Reshaping a nanobody against an Rrf2 family regulator

An arginine, long-armed and positively charged, sits on a strand of the target, an Rrf2 family transcriptional regulator from a Bacteroidota bacterium. A methionine and a threonine lie nearby, with polar loops around them. The binder was a nanobody, numbered here straight along its chain. Every structure below was predicted, and every effect rests on a computed assessment of the interface, with nothing measured.

The target: MRLSKTSEYALRVLSFMINSDMQVFSAKYLIETLGVPDKYLRKLMTDLSKNGFIRSMQGRDGGYTFAKNANKIYISQVIEAVEGMDRYKGCIMGFGECSDDNPCSLHENYAPIKDQLINFLSTTAISELKSTNVLKF

The starting nanobody: QVQLVESGGGLVRPGGSLRLSCAASGSSSIFNIMGWYRQAPGKQRELVARIWDDGDPNYADSVKGRFTISRDNAKNAVYLQMNSLKPEDTAVYYCNALLFRDDISQYWGQGTQVTVSS

A model of the two together, with the target as the first chain:
Amino acid sequence: MRLSKTSEYALRVLSFMINSDMQVFSAKYLIETLGVPDKYLRKLMTDLSKNGFIRSMQGRDGGYTFAKNANKIYISQVIEAVEGMDRYKGCIMGFGECSDDNPCSLHENYAPIKDQLINFLSTTAISELKSTNVLKF
Amino acid sequence: QVQLVESGGGLVRPGGSLRLSCAASGSSSIFNIMGWYRQAPGKQRELVARIWDDGDPNYADSVKGRFTISRDNAKNAVYLQMNSLKPEDTAVYYCNALLFRDDISQYWGQGTQVTVSS
Repeated sequence: MRLSKTSEYALRVLSFMINSDMQVFSAKYLIETLGVPDKYLRKLMTDLSKNGFIRSMQGRDGGYTFAKNANKIYISQVIEAVEGMDRYKGCIMGFGECSDDNPCSLHENYAPIKDQLINFLSTTAISELKSTNVLKF
Repeated sequence: QVQLVESGGGLVRPGGSLRLSCAASGSSSIFNIMGWYRQAPGKQRELVARIWDDGDPNYADSVKGRFTISRDNAKNAVYLQMNSLKPEDTAVYYCNALLFRDDISQYWGQGTQVTVSS
């Protein structure tokens, strides 16, 4: 189990912004500094802005800033904004549900692990990224 | 025309206190973020503290527990209470404000000198 590229880029960009003394970040600066593809950056920042996490400035010399304090933004909210949480809630075998009628052999061992992962993502604010250069899961 | 005017800087001995004030003029809107940055000679400008329009603050680790930021939304003003001052707190302190409307507007004050020395 790992983040999609979209969620990975979102958390990397946000981690960089949290660890910087700058307040407003241009798209050009983020692309050149982090190596994030322009297509992905524009998409993720649009999604984050629609969800009230990022405020954007228009124009070529525009930029991005946090719209709310990073200590009030949780990792699961970022993932939900840019791709949704569905891939983290399903069966490890990809069945959508390991149900009561015919549970797969992994369901009993995996469900507690999945619940811990979801709980970690839902209770960890992105401000926790302050002391790291790269977020890994 | 938005203007940010700092006051309250000066010379103080180590262990002393100062209170910085920054008042905004020329805006009828409440700033979404107000804060303080500082720049020591030969160093880059760094964040000291900021405060969101709901009163929620962030502090640099070097000042946490010693400095307190607050704001008065009715006056569009921000304050920095600096206690237990150290020589390394010596810098020019700049007021900063962000306004979210159709776009982000960022404003800077001219700066006020804080000097902590025997």

Each variant was built on the best design so far, the incumbent. Changed residues always belong to the nanobody, and the residues they touch to the target.

The first variant was F100V+S105G, both in CDR3. F100 lay against R55, T65 and A67, while S105 had no lasting contact. The new form was predicted to perform better than the start and became the incumbent. V100 kept R55 and T65, and the nanobody's framework gained hydrogen bonds to the target's D21. Glycine may have let the loop settle differently, but neither change was tested alone.

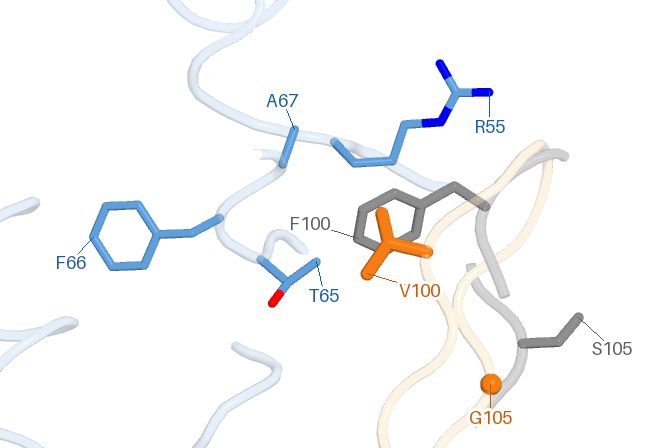
F100V+S105G near the target's R55, T65 and A67, with old side chains gray, new ones orange and target residues blue. In every panel, a dashed line is a polar contact in that particular model; some don't hold up in repeat predictions, and the text doesn't count them.

Next came D54T+L98F. In CDR2, D54 formed a salt bridge with K72 and a hydrogen bond with N69; in CDR3, L98 grazed Q23, V24 and T65. Predicted binding was far weaker, with no reliable pose. Threonine cannot supply the charge, and phenylalanine may have crowded the interface.

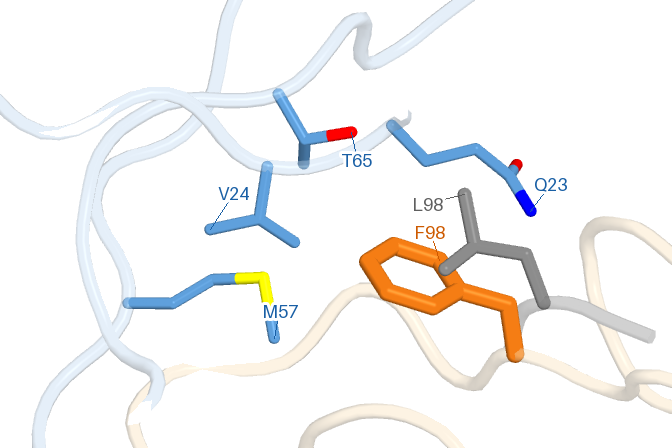
L98F beside the target's Q23, V24, M57 and T65.

W52I+N58Y+I104N+Q106N altered both loops. W52 covered F66 and K68 through A70, N58 hydrogen-bonded to N71, I104 rested on R55 and T65, and Q106 bonded to Q23. Together the changes yielded a far looser predicted binder that could not be placed with confidence. Losing tryptophan's broad face was one plausible cause among several.

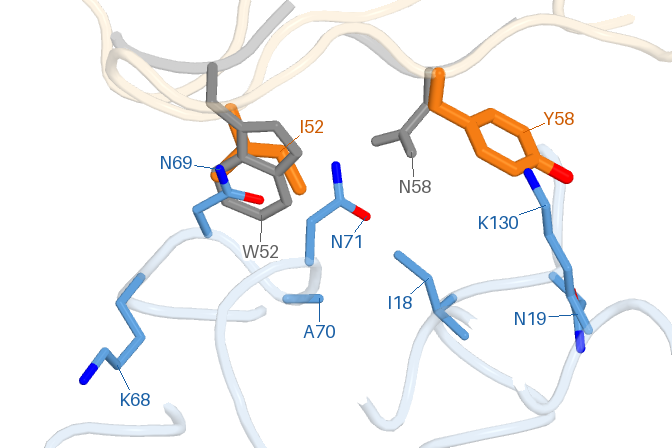
W52I+N58Y laid onto the earlier design's pose, near the target's K68, N69, A70 and N71.

W52Y+V100F replaced that tryptophan, which also hydrogen-bonded to N69, and the valine on R55 and T65. This form was predicted to perform on a par with the incumbent, which stayed. Y52 lay along A67, K68 and N69, while F100 added M57, A67 and a backbone hydrogen bond to R55. Either both changes were neutral or they offset each other.

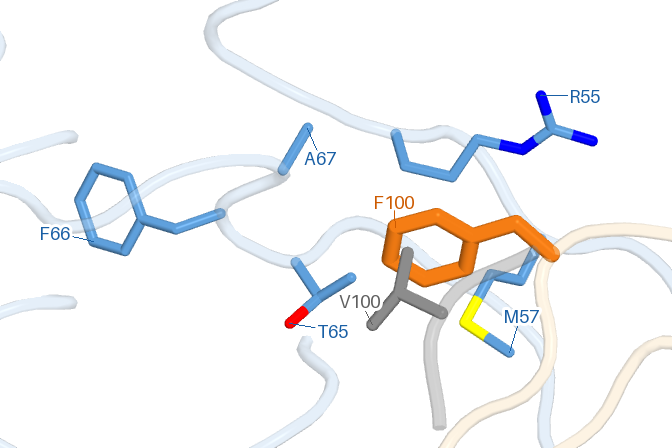
V100F among the target's R55, M57, T65 and A67.

D54H+N58Q changed the CDR2 partners of K72, N69 and N71. This binder was expected to bind far more weakly. H54 leaned on K68 with no salt bridge, and Q58 of the nanobody only brushed I18 and N69. A mostly neutral histidine is probably a poor substitute for an acid facing lysine.

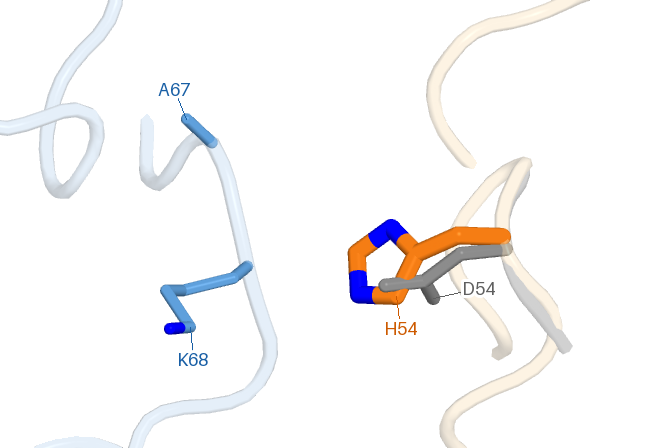
D54H near the target's A67 and K68, with the old binder laid onto the new pose.

In W52F+V100A+R101N+D102Y, the tryptophan on the N69 loop changed along with three neighbors of R55: V100 packed against it, R101 bonded to it through the backbone, and D102 paired with its charge. The result was a far looser modelled binder in a shifted pose. F52 still covered the loop, but N101 made only glancing contact and Y102 none that lasted. A weakened hold on R55 may explain the drop.

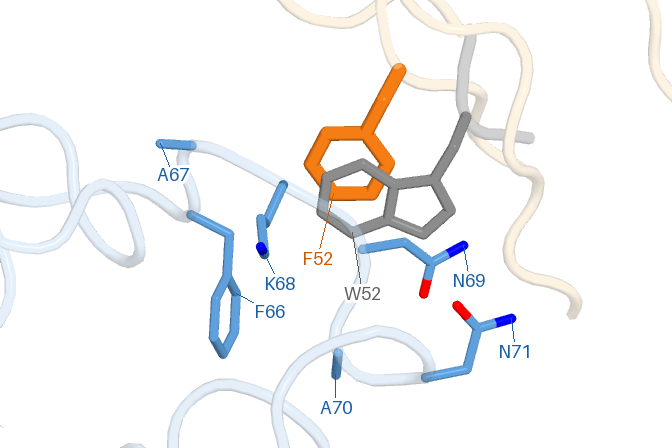
W52F along the target's F66 through N71.

I33T+D56S+V100F+I104H spanned all three CDRs. I33 touched Q23, D56 hydrogen-bonded to N69 and N71, and V100 and I104 shared R55 and T65. This form was predicted to perform better and became the incumbent. The pose moved: T33 hydrogen-bonded to Q23, S56 kept N69, and F100 spread across R55, M57, T65 and A67 while H104 merely skimmed M57. A hydroxyl suits glutamine's amide, and one ring may have served the strands better than two aliphatic side chains, though the credit cannot be divided.

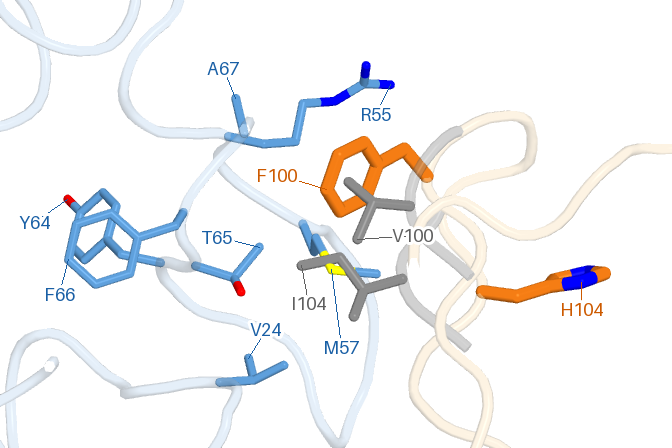
V100F+I104H by the target's R55, M57, T65 and A67.

S56T+L99M involved the serine bonded to N69 and a CDR3 leucine at the edge of M57. Computed binding was far weaker. M99 remained peripheral, and T56 lost the hydrogen bond, perhaps because its methyl group turned the hydroxyl away. The contacts hardly explain so large a fall.

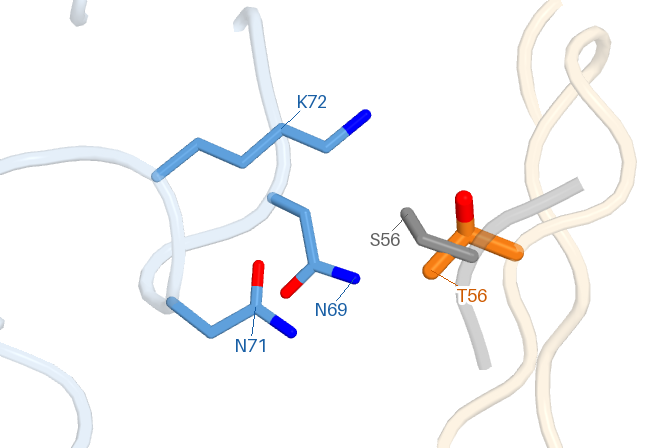
S56T near the target's N69, N71 and K72.

R50W+D103P replaced a CDR2 arginine that packed and hydrogen-bonded with Q23 and a CDR3 aspartate that grazed Q58. The pair yielded a tighter predicted binder, the new incumbent. W50 lay against Q23, which gained a hydrogen bond from the framework's Y37. P103 packed on Q58, their backbones hydrogen-bonded, and the nanobody's R45 formed a salt bridge with the target's D61. Proline may have fixed the loop in a useful shape, while tryptophan offered the glutamine a flat surface.

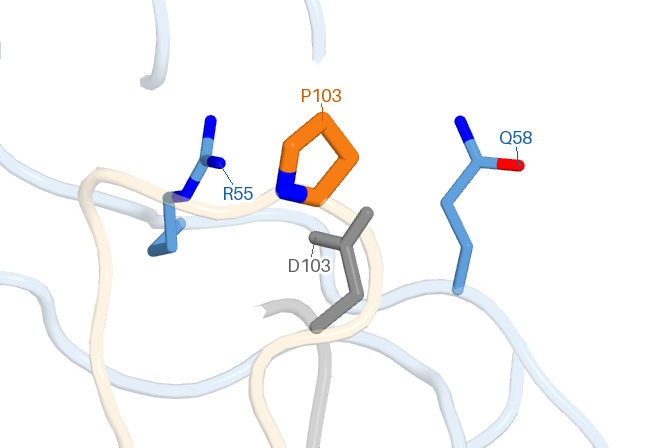
D103P beside the target's R55 and Q58.

F100A+P103D changed the ring on the strands and the proline on Q58. This form was predicted to perform far worse. A100 scarcely reached R55, D103 only skirted S56 through Q58, and framework contacts with the target's D21 and D61 disappeared. The incumbent of the R50W+D103P step had just replaced that aspartate, and alanine was probably too small to cover the strands.

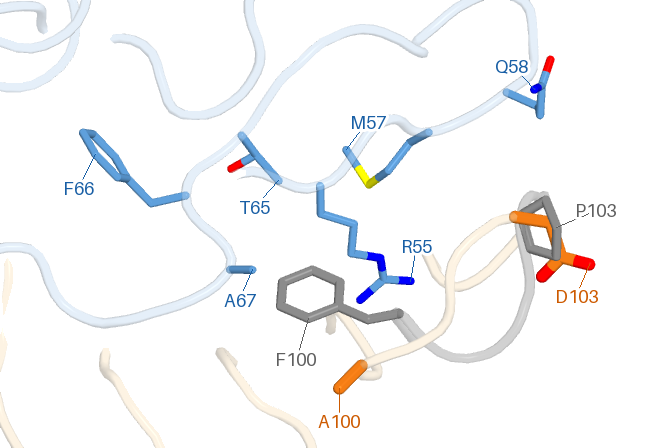
F100A+P103D near the target's R55, M57, Q58 and T65.

W50H+W52Q exchanged both CDR2 tryptophans, one on Q23 and the other on F66 through N69. Expected binding was far weaker, and no trustworthy pose emerged. Smaller, more polar side chains presumably buried too little surface.

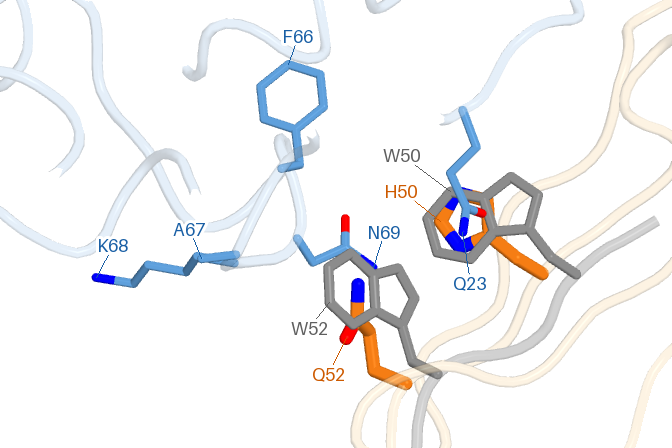
W50H+W52Q by the target's Q23 and F66 through N69.

D54R+Y59V changed the acid paired with K72 and a CDR2 tyrosine just within reach of D21. It yielded a looser predicted binder. Neither new side chain held a steady contact, although the nanobody's S56 bonded to N69. Arginine put a positive charge where a lysine had been the partner, the likelier cause of the loss.

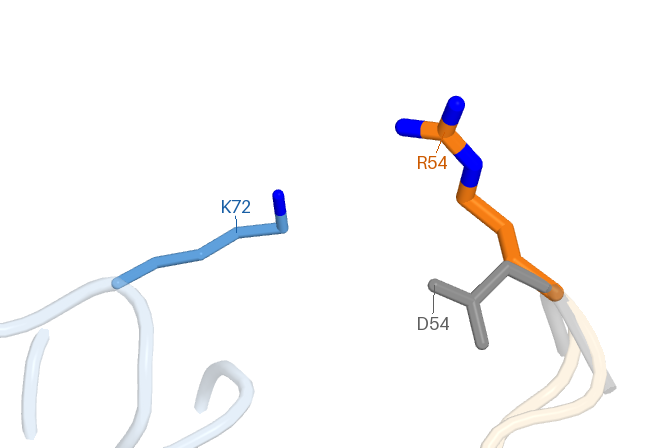
D54R near the target's K72.

T33W+F100W enlarged the threonine bonded to Q23 and the ring over R55, M57, T65 and A67. This form was predicted to perform far worse. Both tryptophans kept those partners, but the nanobody's W50 left Q23, its R45 lost the salt bridge, and its E46 came close to the like-charged D21 of the target. The extra bulk seems to have disturbed the fit elsewhere.

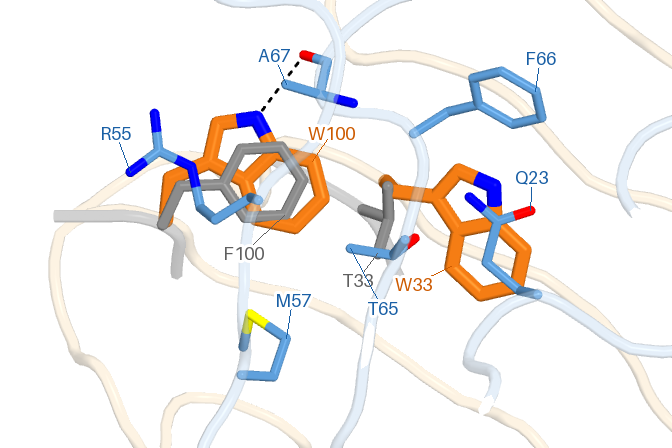
T33W+F100W among the target's Q23, R55, M57, T65 and A67.

F100R+D102W replaced the same ring and an aspartate now only brushing R55 and M57. Modelled binding was far weaker, without a dependable pose. The new arginine may have been repelled by the target's R55, with the neighboring acid gone too.

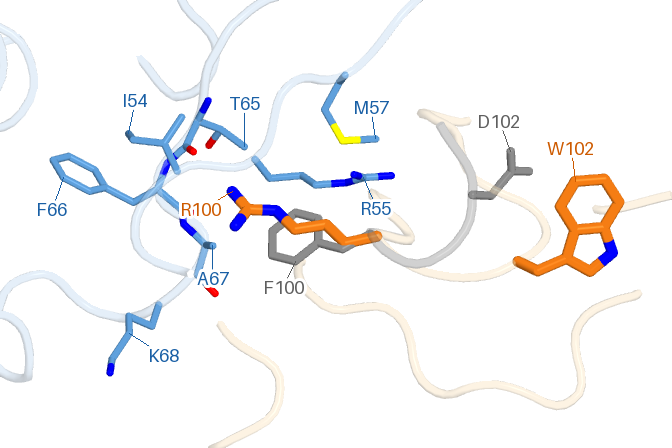
F100R+D102W laid onto the earlier design's pose, near the target's R55, M57 and T65.

L99Y+P103Y changed the leucine at the edge of M57 and the proline on Q58. It yielded a looser predicted binder. Y99 stayed marginal, Y103 found no steady partner, and F100 lost T65 and its backbone bond to R55. This suggested that proline had helped position the rest of CDR3.

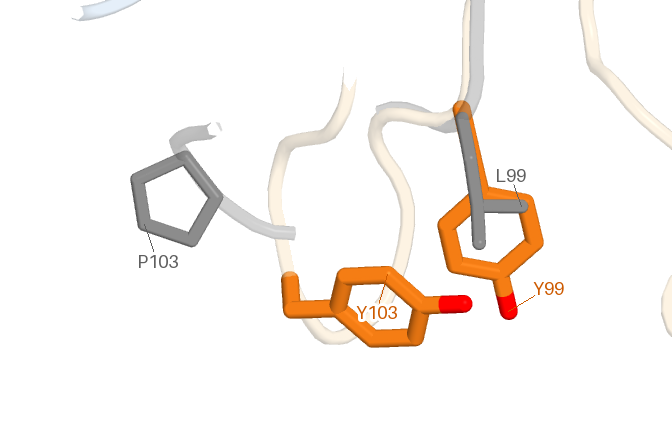
L99Y+P103Y with the old binder laid onto the new pose and no target residue close enough to draw.

In T33A+Y59R+F100Y+H104F, the outgoing residues bonded to Q23, grazed D21, covered the strands and rested on Q58, respectively. This form was predicted to perform far worse and had no convincing pose. Alanine removed a hydrogen-bonding group and tyrosine added one over the strands, but no single cause could be picked out.

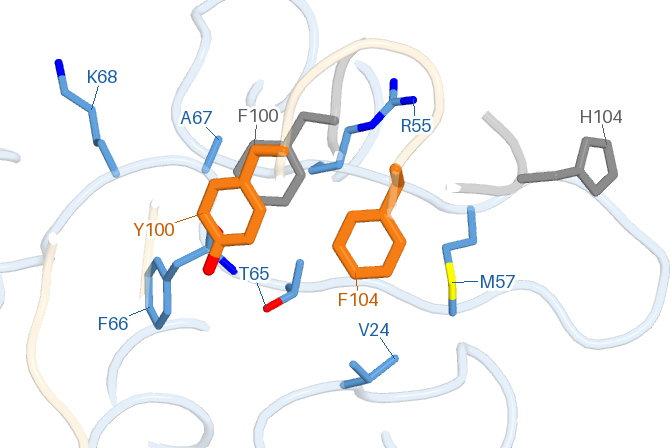
F100Y+H104F near the target's R55, M57, T65 and A67.

W50F+Y59R+L98N+P103Y changed the residues packed on Q23 and Q58, along with Y59 near D21 and L98 near Q23, V24 and T65. Predicted binding was far weaker, and the pose was uncertain. P103Y had already appeared in a weaker variant, but this steeper fall may have involved any of the other changes.

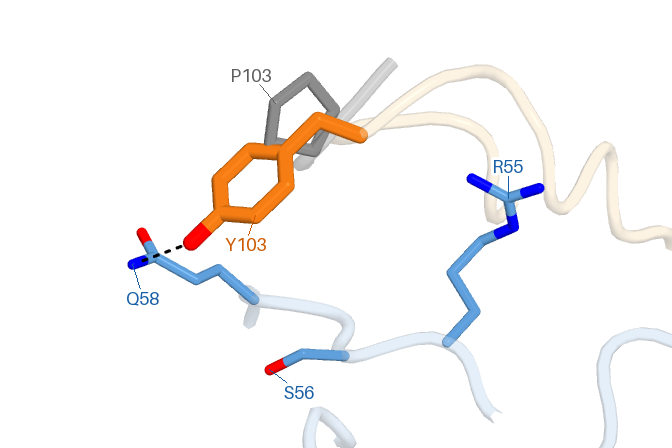
P103Y near the target's R55, S56 and Q58.

The best design overall was the one formed by R50W+D103P. It differed from the start by I33T+R50W+D56S+D103P+I104H+S105G, with phenylalanine restored at position 100. It was predicted to bind far better than the start, through a confidently modelled interface.

Its sequence: QVQLVESGGGLVRPGGSLRLSCAASGSSSIFNTMGWYRQAPGKQRELVAWIWDDGSPNYADSVKGRFTISRDNAKNAVYLQMNSLKPEDTAVYYCNALLFRDPHGQYWGQGTQVTVSS

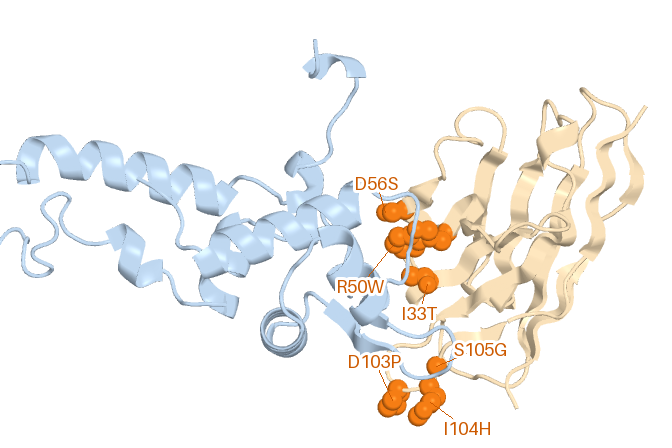
The final complex, with the target pale blue, the nanobody pale orange and side chains that differ from the start as orange spheres.

The predictions favored a hydrophobic side chain at nanobody position 100 over the target's R55, M57, T65 and A67: phenylalanine in the final pose, though valine served earlier. They favored a broad aromatic at 52 along F66 through N69, where tryptophan or possibly tyrosine worked, and an acid at 54 facing K72. The target's Q23 was best met by threonine at 33, tryptophan at 50 and the framework's Y37, and its Q58 by proline at 103 with histidine at 104. Framework residues R45 and W108 also engaged the target's D61.

The predictions disfavored variants that removed the acid at 54, put non-aromatic residues at 52, replaced the proline at 103, or put alanine, arginine, tyrosine or tryptophan at 100. Since changes always came in groups, these preferences remain inferences about individual positions.